Scientist: The target is an aminoacyl tRNA synthase complex protein, possibly a single domain, and the site spans two helical stretches and the loop between them.

Target sequence: MRIIKAIRNAKRLEKENAELRKAIEEALQDLQDTECPLGVRALSASIRLERALEKDSEELQLNRIQKK

Starting nanobody: QVQLVETGGGLVQAGGSLRLSCVASGGNFEKYNFGWFRQAPGKERDFVAGIWSHQGFTYYQDSVKGRFTISRDNAKNTVYLQMNSLKPEDTAVYYCKAFKYSGSYYYPPETVWGRGTLVTVSS

This is the structural model for those sequences.
């Protein structure tokens, strides 16, 4: 029981970590798109990072509900 | 690699409308961000409008906001630029750009340009 819960938590955290890393890498690539004006690049990167943080918060809320 | 072909350019009177199309082939259309850029004679290529794949996010340069609309049709692998209330200063070669995130610092993001379509707005 405890070992199964730990494995499930580890897999969940690995998925969340990978999604956050992807958002960071894509935001960095938004900034590298020098054909676009700097303001556009900054906005695109900011929106991507904000949504990644919002999604991670929503997943934590759903996981808290499911544990009950 | 994706290939882009723009169509819909031409000669139009001021106040008129045109719809540009950018047909993508040879790639996974839904994984790309798309943008329209334009280059007037003697000027650098300027950003016009963009549409991002993941979020439905669109962005417009201030000079075209309210007059131009970017959209995408995944079933037709096509990105559109609807241009209304055209002005002589909108005269340029319009280029479609596709951009795909690599997801890894080992690989650069993919950037592809179309060949362009000429829009001429007469007064």
């Amino acid at each position: 029981m405890r070992i199964i819960k730990a494995i499930r938590n580890a897999k969940r955290l690995e998925k969340e970590n990978a999604e956050l890393r992807k958002a960071i890498e894509e935001a960095l690539q938004d900034l590298q798109d020098t054909e676009c004006p700097l303001g556009v690049r900054a906005l695109s990167a900011s929106i991507r990072l904000e949504r990644a943080l919002e999604k991670d918060s929503e997943e934590l809320q759903l996981n808290r509900i499911q544990k009950k | 690699q994706v290939q882009l072909v723009e169509t819909g350019g031409g000669l139009v009177q001021a106040g008129g409308s045109l719809r540009l199309s950018c047909v993508a082939s040879g790639g996974n259309f839904e994984k790309y961000n798309f943008g329209w850029f334009r280059q007037a004679p003697g000027k650098e290529r300027d950003f016009v409008a963009g549409i991002w794949s993941h979020q439905g996010f669109t962005y417009y340069q201030d000079s075209v906001k309210g007059r131009f609309t970017i959209s995408r049709d995944n079933a037709k692998n096509t990105v559109y630029l609807q241009m209304n209330s055209l002005k002589p200063e909108d005269t340029a070669v319009y280029y479609c750009k596709a951009f795909k995130y690599s997801g890894s610092y080992y690989y650069p993001p993919e950037t592809v340009w179309g060949r362009g379509t000429l829009v001429t707005v007469s007064s």

Colleague: Every structure and outcome we discuss is computed rather than measured. Numbering is sequential along each chain, not by an antibody scheme.

Scientist: The binder's Phe57 lies against the target's Leu43 and Ile47, and its Phe99 against Gln29 and Asp33. What do Phe57→Trp and Phe99→Arg do?

Colleague: The design ranks about the same, so the start remains our baseline. Arg99 forms a salt bridge with Asp33 and hydrogen-bonds to Gln29's backbone. Trp57 touches only Ile47, and binder Trp52 loses its hydrogen bond to target Ser44, so gains and losses may cancel.

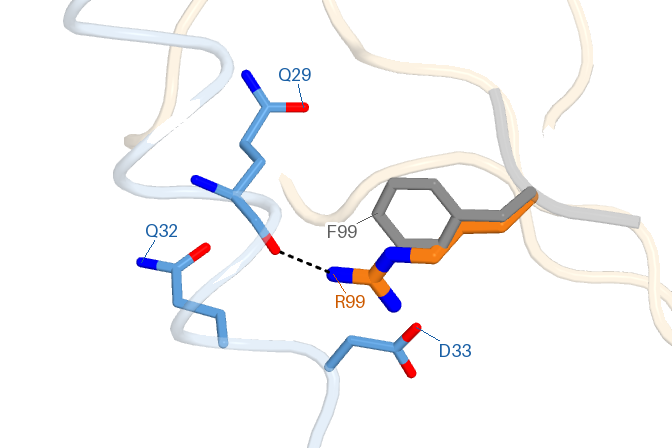
Phe99→Arg beside Gln29, Gln32 and Asp33, with the old side chain gray, the new orange and target residues blue. The close-ups each come from a single predicted structure, whose polar contacts are dashed; the description keeps to bonds found in a majority of the models.

Scientist: And Phe57→Trp with Tyr59→Ile, both in CDR2? Tyr59 touches the target's Val40 and Leu43.

Colleague: That comes out ahead in the prediction and becomes the baseline. Ile59 keeps both contacts and adds Ser44, while Trp57 hydrogen-bonds to Ser44 and rests against Ile47, Arg48 and Arg51. The smaller isoleucine may give tryptophan room to settle.

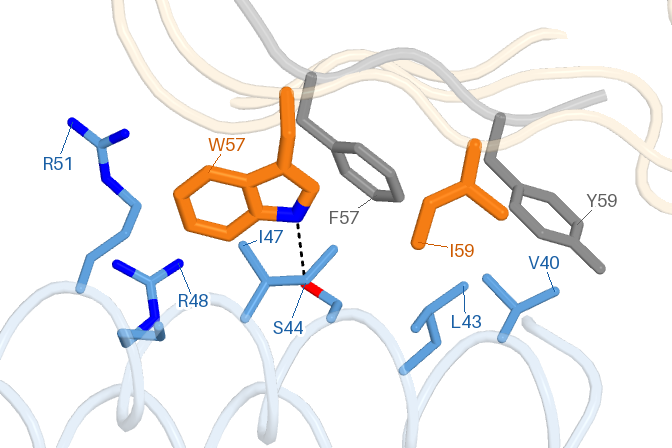
Phe57→Trp and Tyr59→Ile with target Val40, Leu43, Ser44, Ile47, Arg48 and Arg51.

Scientist: In CDR3, Gly103 grazes target Glu25, and Ser104 grazes Glu25 and Gln29. What about Gly103→Arg and Ser104→His?

Colleague: The ranking hardly moves, and neither is kept. Arg103 finds no steady partner, and His104 only brushes Gln29.

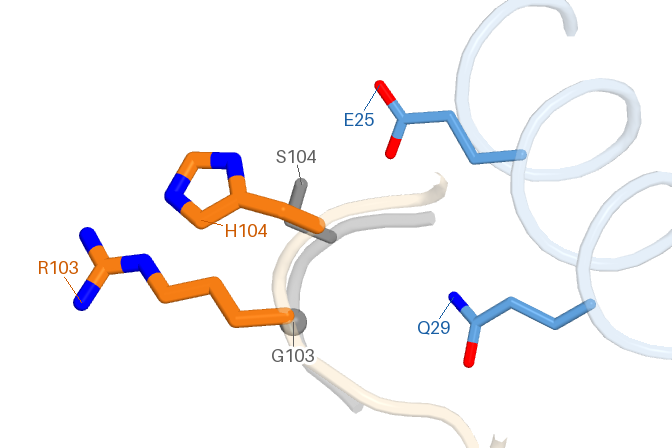
Gly103→Arg and Ser104→His near target Glu25 and Gln29.

Scientist: What about Phe99→Arg alone, where the ring now rests on target Asp33?

Colleague: It is predicted to strengthen binding and joins the baseline. Arg99 again engages Asp33 and Gln29's backbone, and binder Lys97 gains a salt bridge to Glu35. A polar residue probably suits this acidic patch. Only Ile59 separates this design from the first, so isoleucine helps in this setting.

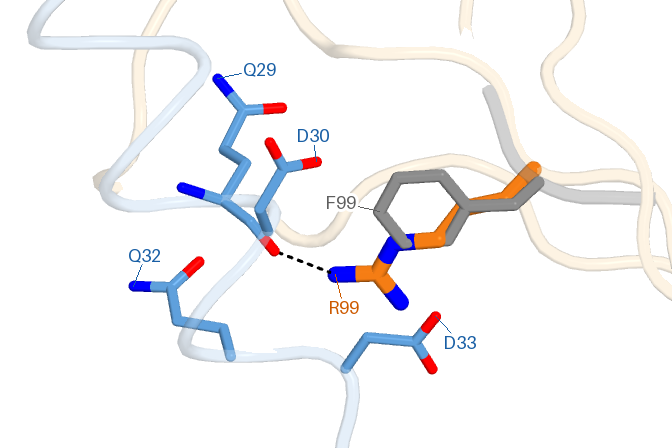
Phe99→Arg with target Gln29, Asp30, Gln32 and Asp33.

Scientist: Lys97 now pairs with target Asp33 and Glu35, while Ser104 hardly reaches Glu25 and Gln29. How do Lys97→Arg and Ser104→Lys fare?

Colleague: They rank better, and both carry forward. Arg97 keeps only the Asp33 bridge, while Lys104 makes one with Glu25. Reaching another acidic residue may explain the gain, though neither change is isolated.

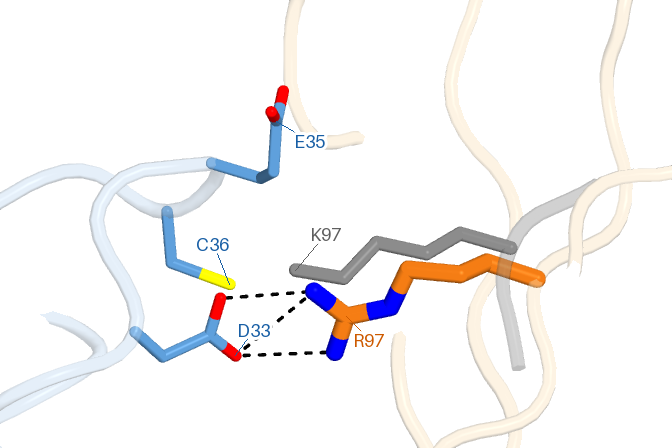
Lys97→Arg with target Asp33, Glu35 and Cys36.

Scientist: Tyr101 touches target Glu26, Gln29 and Arg48 and hydrogen-bonds to Asp30. What happens with Tyr101→Ala plus Gly103→Glu, near Glu25?

Colleague: Predicted binding is about unchanged, so the baseline stays. Ala101 merely skims Glu26 and Gln29, and Glu103 skims Glu25. The contacts don't explain why losing the ring costs so little.

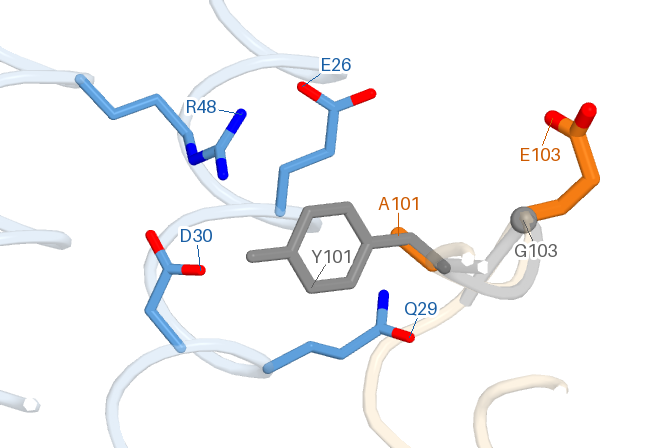
Tyr101→Ala and Gly103→Glu with target Glu26, Gln29, Asp30 and Arg48.

Scientist: And Tyr101→Arg with Gly103→Phe, at those same positions?

Colleague: This pair ranks worse and is dropped. Arg101 bridges to target Glu26 but sits near Lys22, while Phe103 scarcely meets Glu25. Since alanine is tolerated, repulsion may matter more than the missing ring.

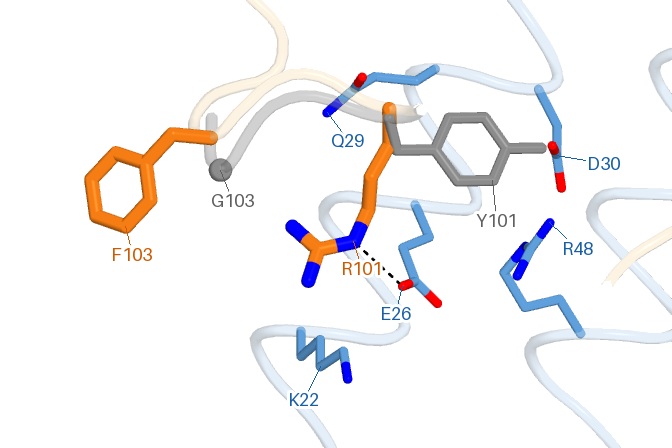
Tyr101→Arg and Gly103→Phe with target Lys22, Glu26, Asp30 and Arg48.

Scientist: Gly56 grazes target Arg51. Tyr105 rests on Leu28 and makes backbone hydrogen bonds with Glu25 and Gln32. What of Gly56→Arg and Tyr105→Leu?

Colleague: They are predicted to weaken binding. Arg56 gains a backbone hydrogen bond with Arg51 but brings like charges together. Leu105 touches Glu25 without either backbone bond, and Lys104's salt bridge disappears. Either change could be responsible.

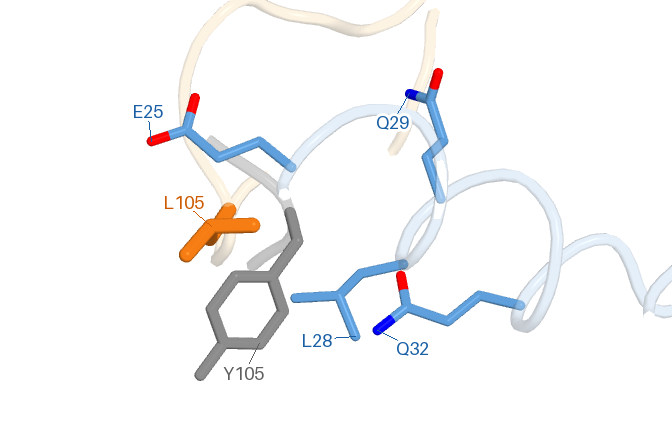
Tyr105→Leu with target Glu25, Leu28, Gln29 and Gln32.

Scientist: Arg99 holds target Asp33 and Gln29's backbone. How does Arg99→Gln compare?

Colleague: It ranks about level, and arginine stays. Gln99 only brushes Asp33, so that salt bridge looks dispensable here, perhaps because Arg97 also pairs with Asp33.

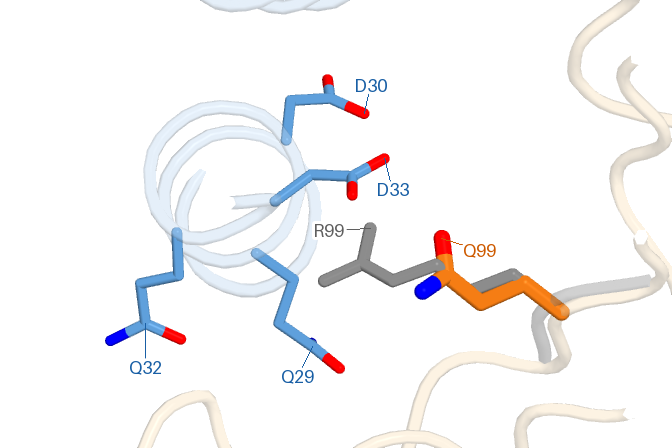
Arg99→Gln with target Gln29, Asp30, Gln32 and Asp33.

Scientist: Trp52 covers target Val40 and hydrogen-bonds to Ser44. Suppose Trp52→Phe comes with Arg99→Phe, beside Asp33?

Colleague: The design comes out far behind in the prediction. Phe52 touches only Ser44 and has no ring NH to donate, while Phe99 hardly meets Asp33. Trp57's hydrogen bond and Lys104's bridge also vanish, suggesting disruption in both loops.

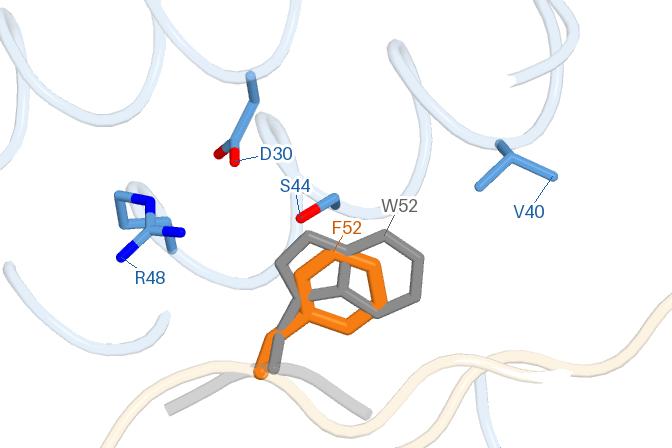
Trp52→Phe with target Asp30, Val40, Ser44 and Arg48.

Scientist: Ile59 contacts target Val40, Leu43 and Ser44, and Arg97 pairs with Asp33. What about Ile59→Val and Arg97→Tyr?

Colleague: They rank far worse. Val59 no longer reaches Ser44, and both CDR2 tryptophans lose their hydrogen bonds to it. Tyr97 touches Glu35 and hydrogen-bonds to Asp33 but carries no charge. Both losses plausibly contribute.

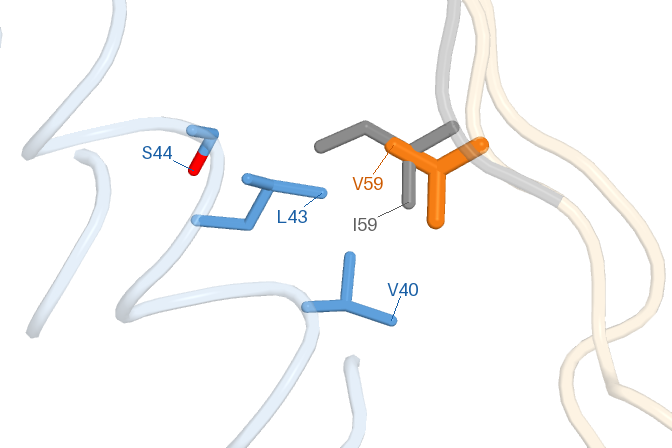
Ile59→Val with target Val40, Leu43 and Ser44.

Scientist: Those tryptophans share Ser44 and together cover Val40, Ile47, Arg48 and Arg51. What do Trp52→Ile and Trp57→Leu do?

Colleague: Binding is predicted to weaken. Ile52 touches Ser44 and Ile47, while Leu57 just skims Ile47 and Arg51. Hydrophobic character alone seems a poor substitute for broad rings that donate hydrogen bonds.

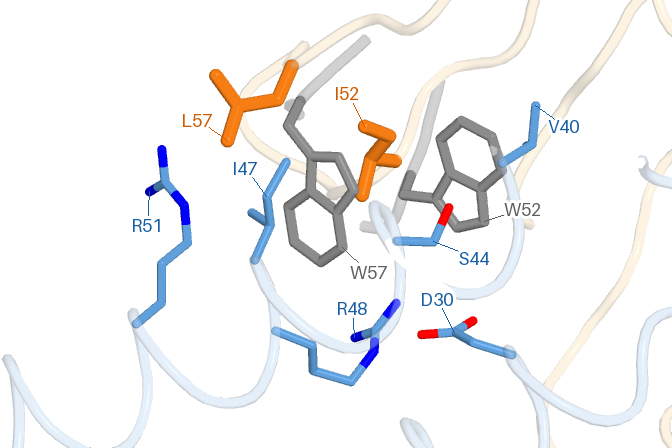
Trp52→Ile and Trp57→Leu with target Val40, Ser44, Ile47, Arg48 and Arg51.

Scientist: Tyr105 lies on target Leu28, and Pro109 grazes Gln29. How about Tyr105→Phe and Pro109→Ala?

Colleague: The prediction is roughly a tie, leaving the baseline in place. Phe105 keeps Leu28 and both backbone bonds, so the hydroxyl appears unnecessary. Ala109 still grazes Gln29.

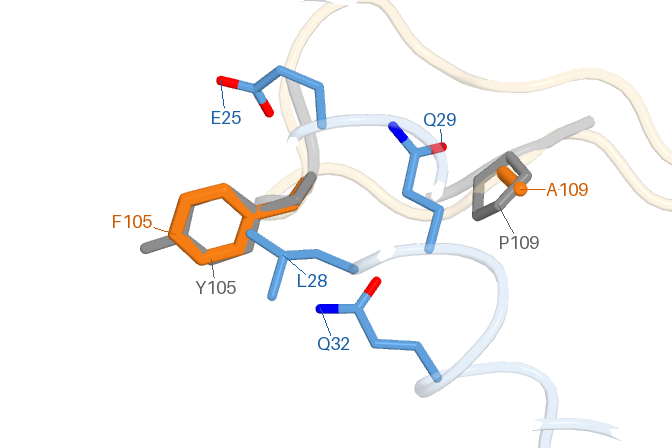
Tyr105→Phe and Pro109→Ala with target Glu25, Leu28, Gln29 and Gln32.

Scientist: Ser102 has backbone and side-chain hydrogen bonds with target Gln29, which Tyr107 brushes. What follows from Ser102→Lys and Tyr107→Trp?

Colleague: They rank much the same and aren't kept. Lys102 retains the backbone bond and Trp107 stays peripheral, so serine's hydroxyl probably adds little.

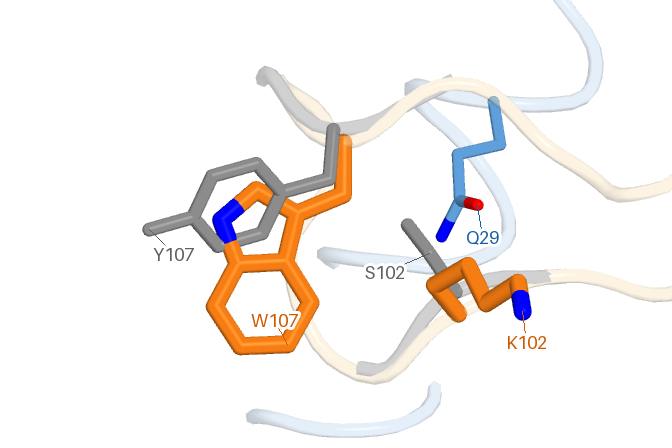
Ser102→Lys and Tyr107→Trp near target Gln29.

Scientist: Take Ile59, on target Val40, Leu43 and Ser44, and Tyr105, on Leu28. What about Ile59→Pro with Tyr105→Trp?

Colleague: That comes out behind in the prediction. Pro59 keeps only Val40, and Trp57 shifts, losing its Ser44 hydrogen bond. Trp105 retains Glu25 and Leu28 but loses the Gln32 bond. Rearranged CDR2 packing is one possible cause.

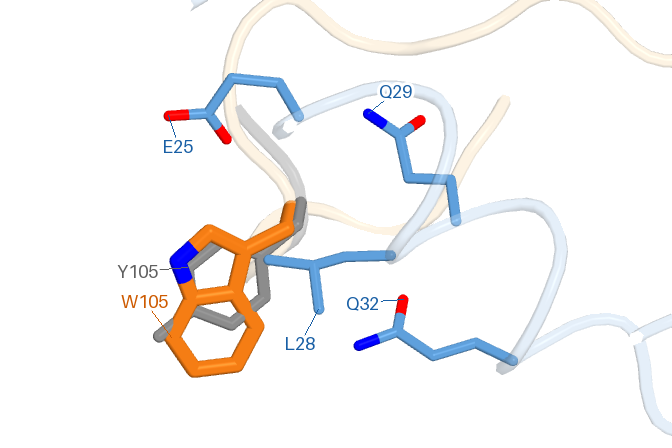
Tyr105→Trp with target Glu25, Leu28, Gln29 and Gln32.

Scientist: And Tyr101→Lys with Tyr105→Ile, replacing the rings at target Asp30 and Leu28?

Colleague: These are predicted to weaken binding greatly. Lys101 has no stable contact, and Ile105 touches Glu25 and Leu28 without the backbone bonds. Lys104's bridge goes too, so CDR3 may sit less well.

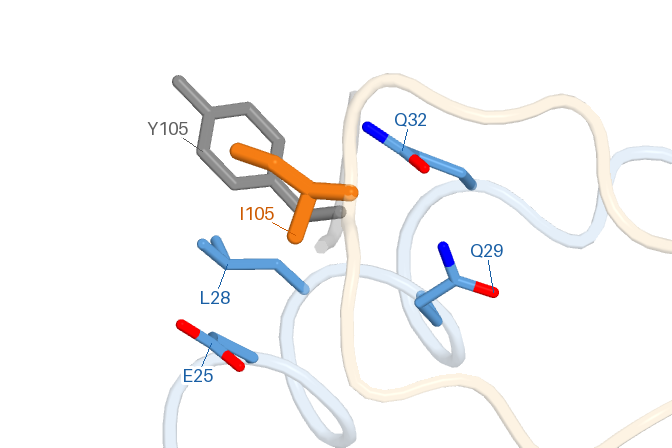
Tyr105→Ile with target Glu25, Leu28, Gln29 and Gln32.

Scientist: Arg99 pairs with target Asp33, and Tyr101 bonds to Asp30. How do Arg99→Glu and Tyr101→Arg fare?

Colleague: They rank far worse. Glu99 puts negative charge beside Asp33, Arg101 touches only Gln29, and Lys104's bridge is lost. Repulsion at Asp33 is plausible, given that neutral glutamine is tolerated, but Arg101 may share the blame.

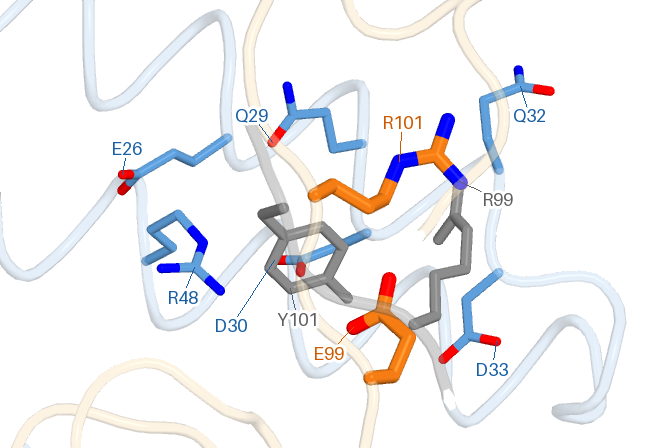
Arg99→Glu and Tyr101→Arg with target Glu26, Gln29, Asp30, Asp33 and Arg48.

Scientist: Which design is best overall?

Colleague: The one carrying Phe57→Trp, Tyr59→Ile, Lys97→Arg, Phe99→Arg and Ser104→Lys. It ranks far better than the start, and its predicted interface is moderately confident.

Its sequence: QVQLVETGGGLVQAGGSLRLSCVASGGNFEKYNFGWFRQAPGKERDFVAGIWSHQGWTIYQDSVKGRFTISRDNAKNTVYLQMNSLKPEDTAVYYCRARKYSGKYYYPPETVWGRGTLVTVSS

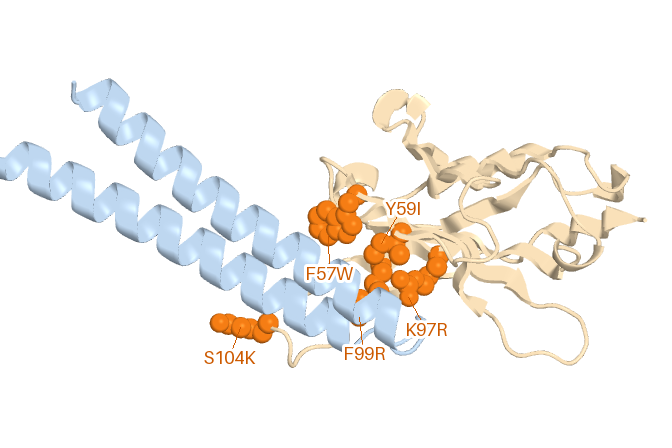
The final complex, with the target pale blue, the binder pale orange and changed side chains as orange spheres.

Scientist: So what does this target want from a binder?

Colleague: Along the target helix from Val40 to Arg51, the predictions favor tryptophans at binder positions 52 and 57, both hydrogen-bonded to Ser44, with isoleucine at 59. Framework Phe37, Arg45, Phe47 and Trp113 meet the target loop around Glu35 to Pro37, though no design varies them.

Against the acidic stretch, they favor Arg97 and Lys104, facing Asp33 and Glu25, with arginine or glutamine at 99 and tyrosine or phenylalanine at 105 over Leu28. They lean against smaller residues at 52, 57 and 59, aliphatic ones at 105, negative charge at 99, and positive charge at 56 or 101. Those warnings all come from paired changes, so each remains an inference.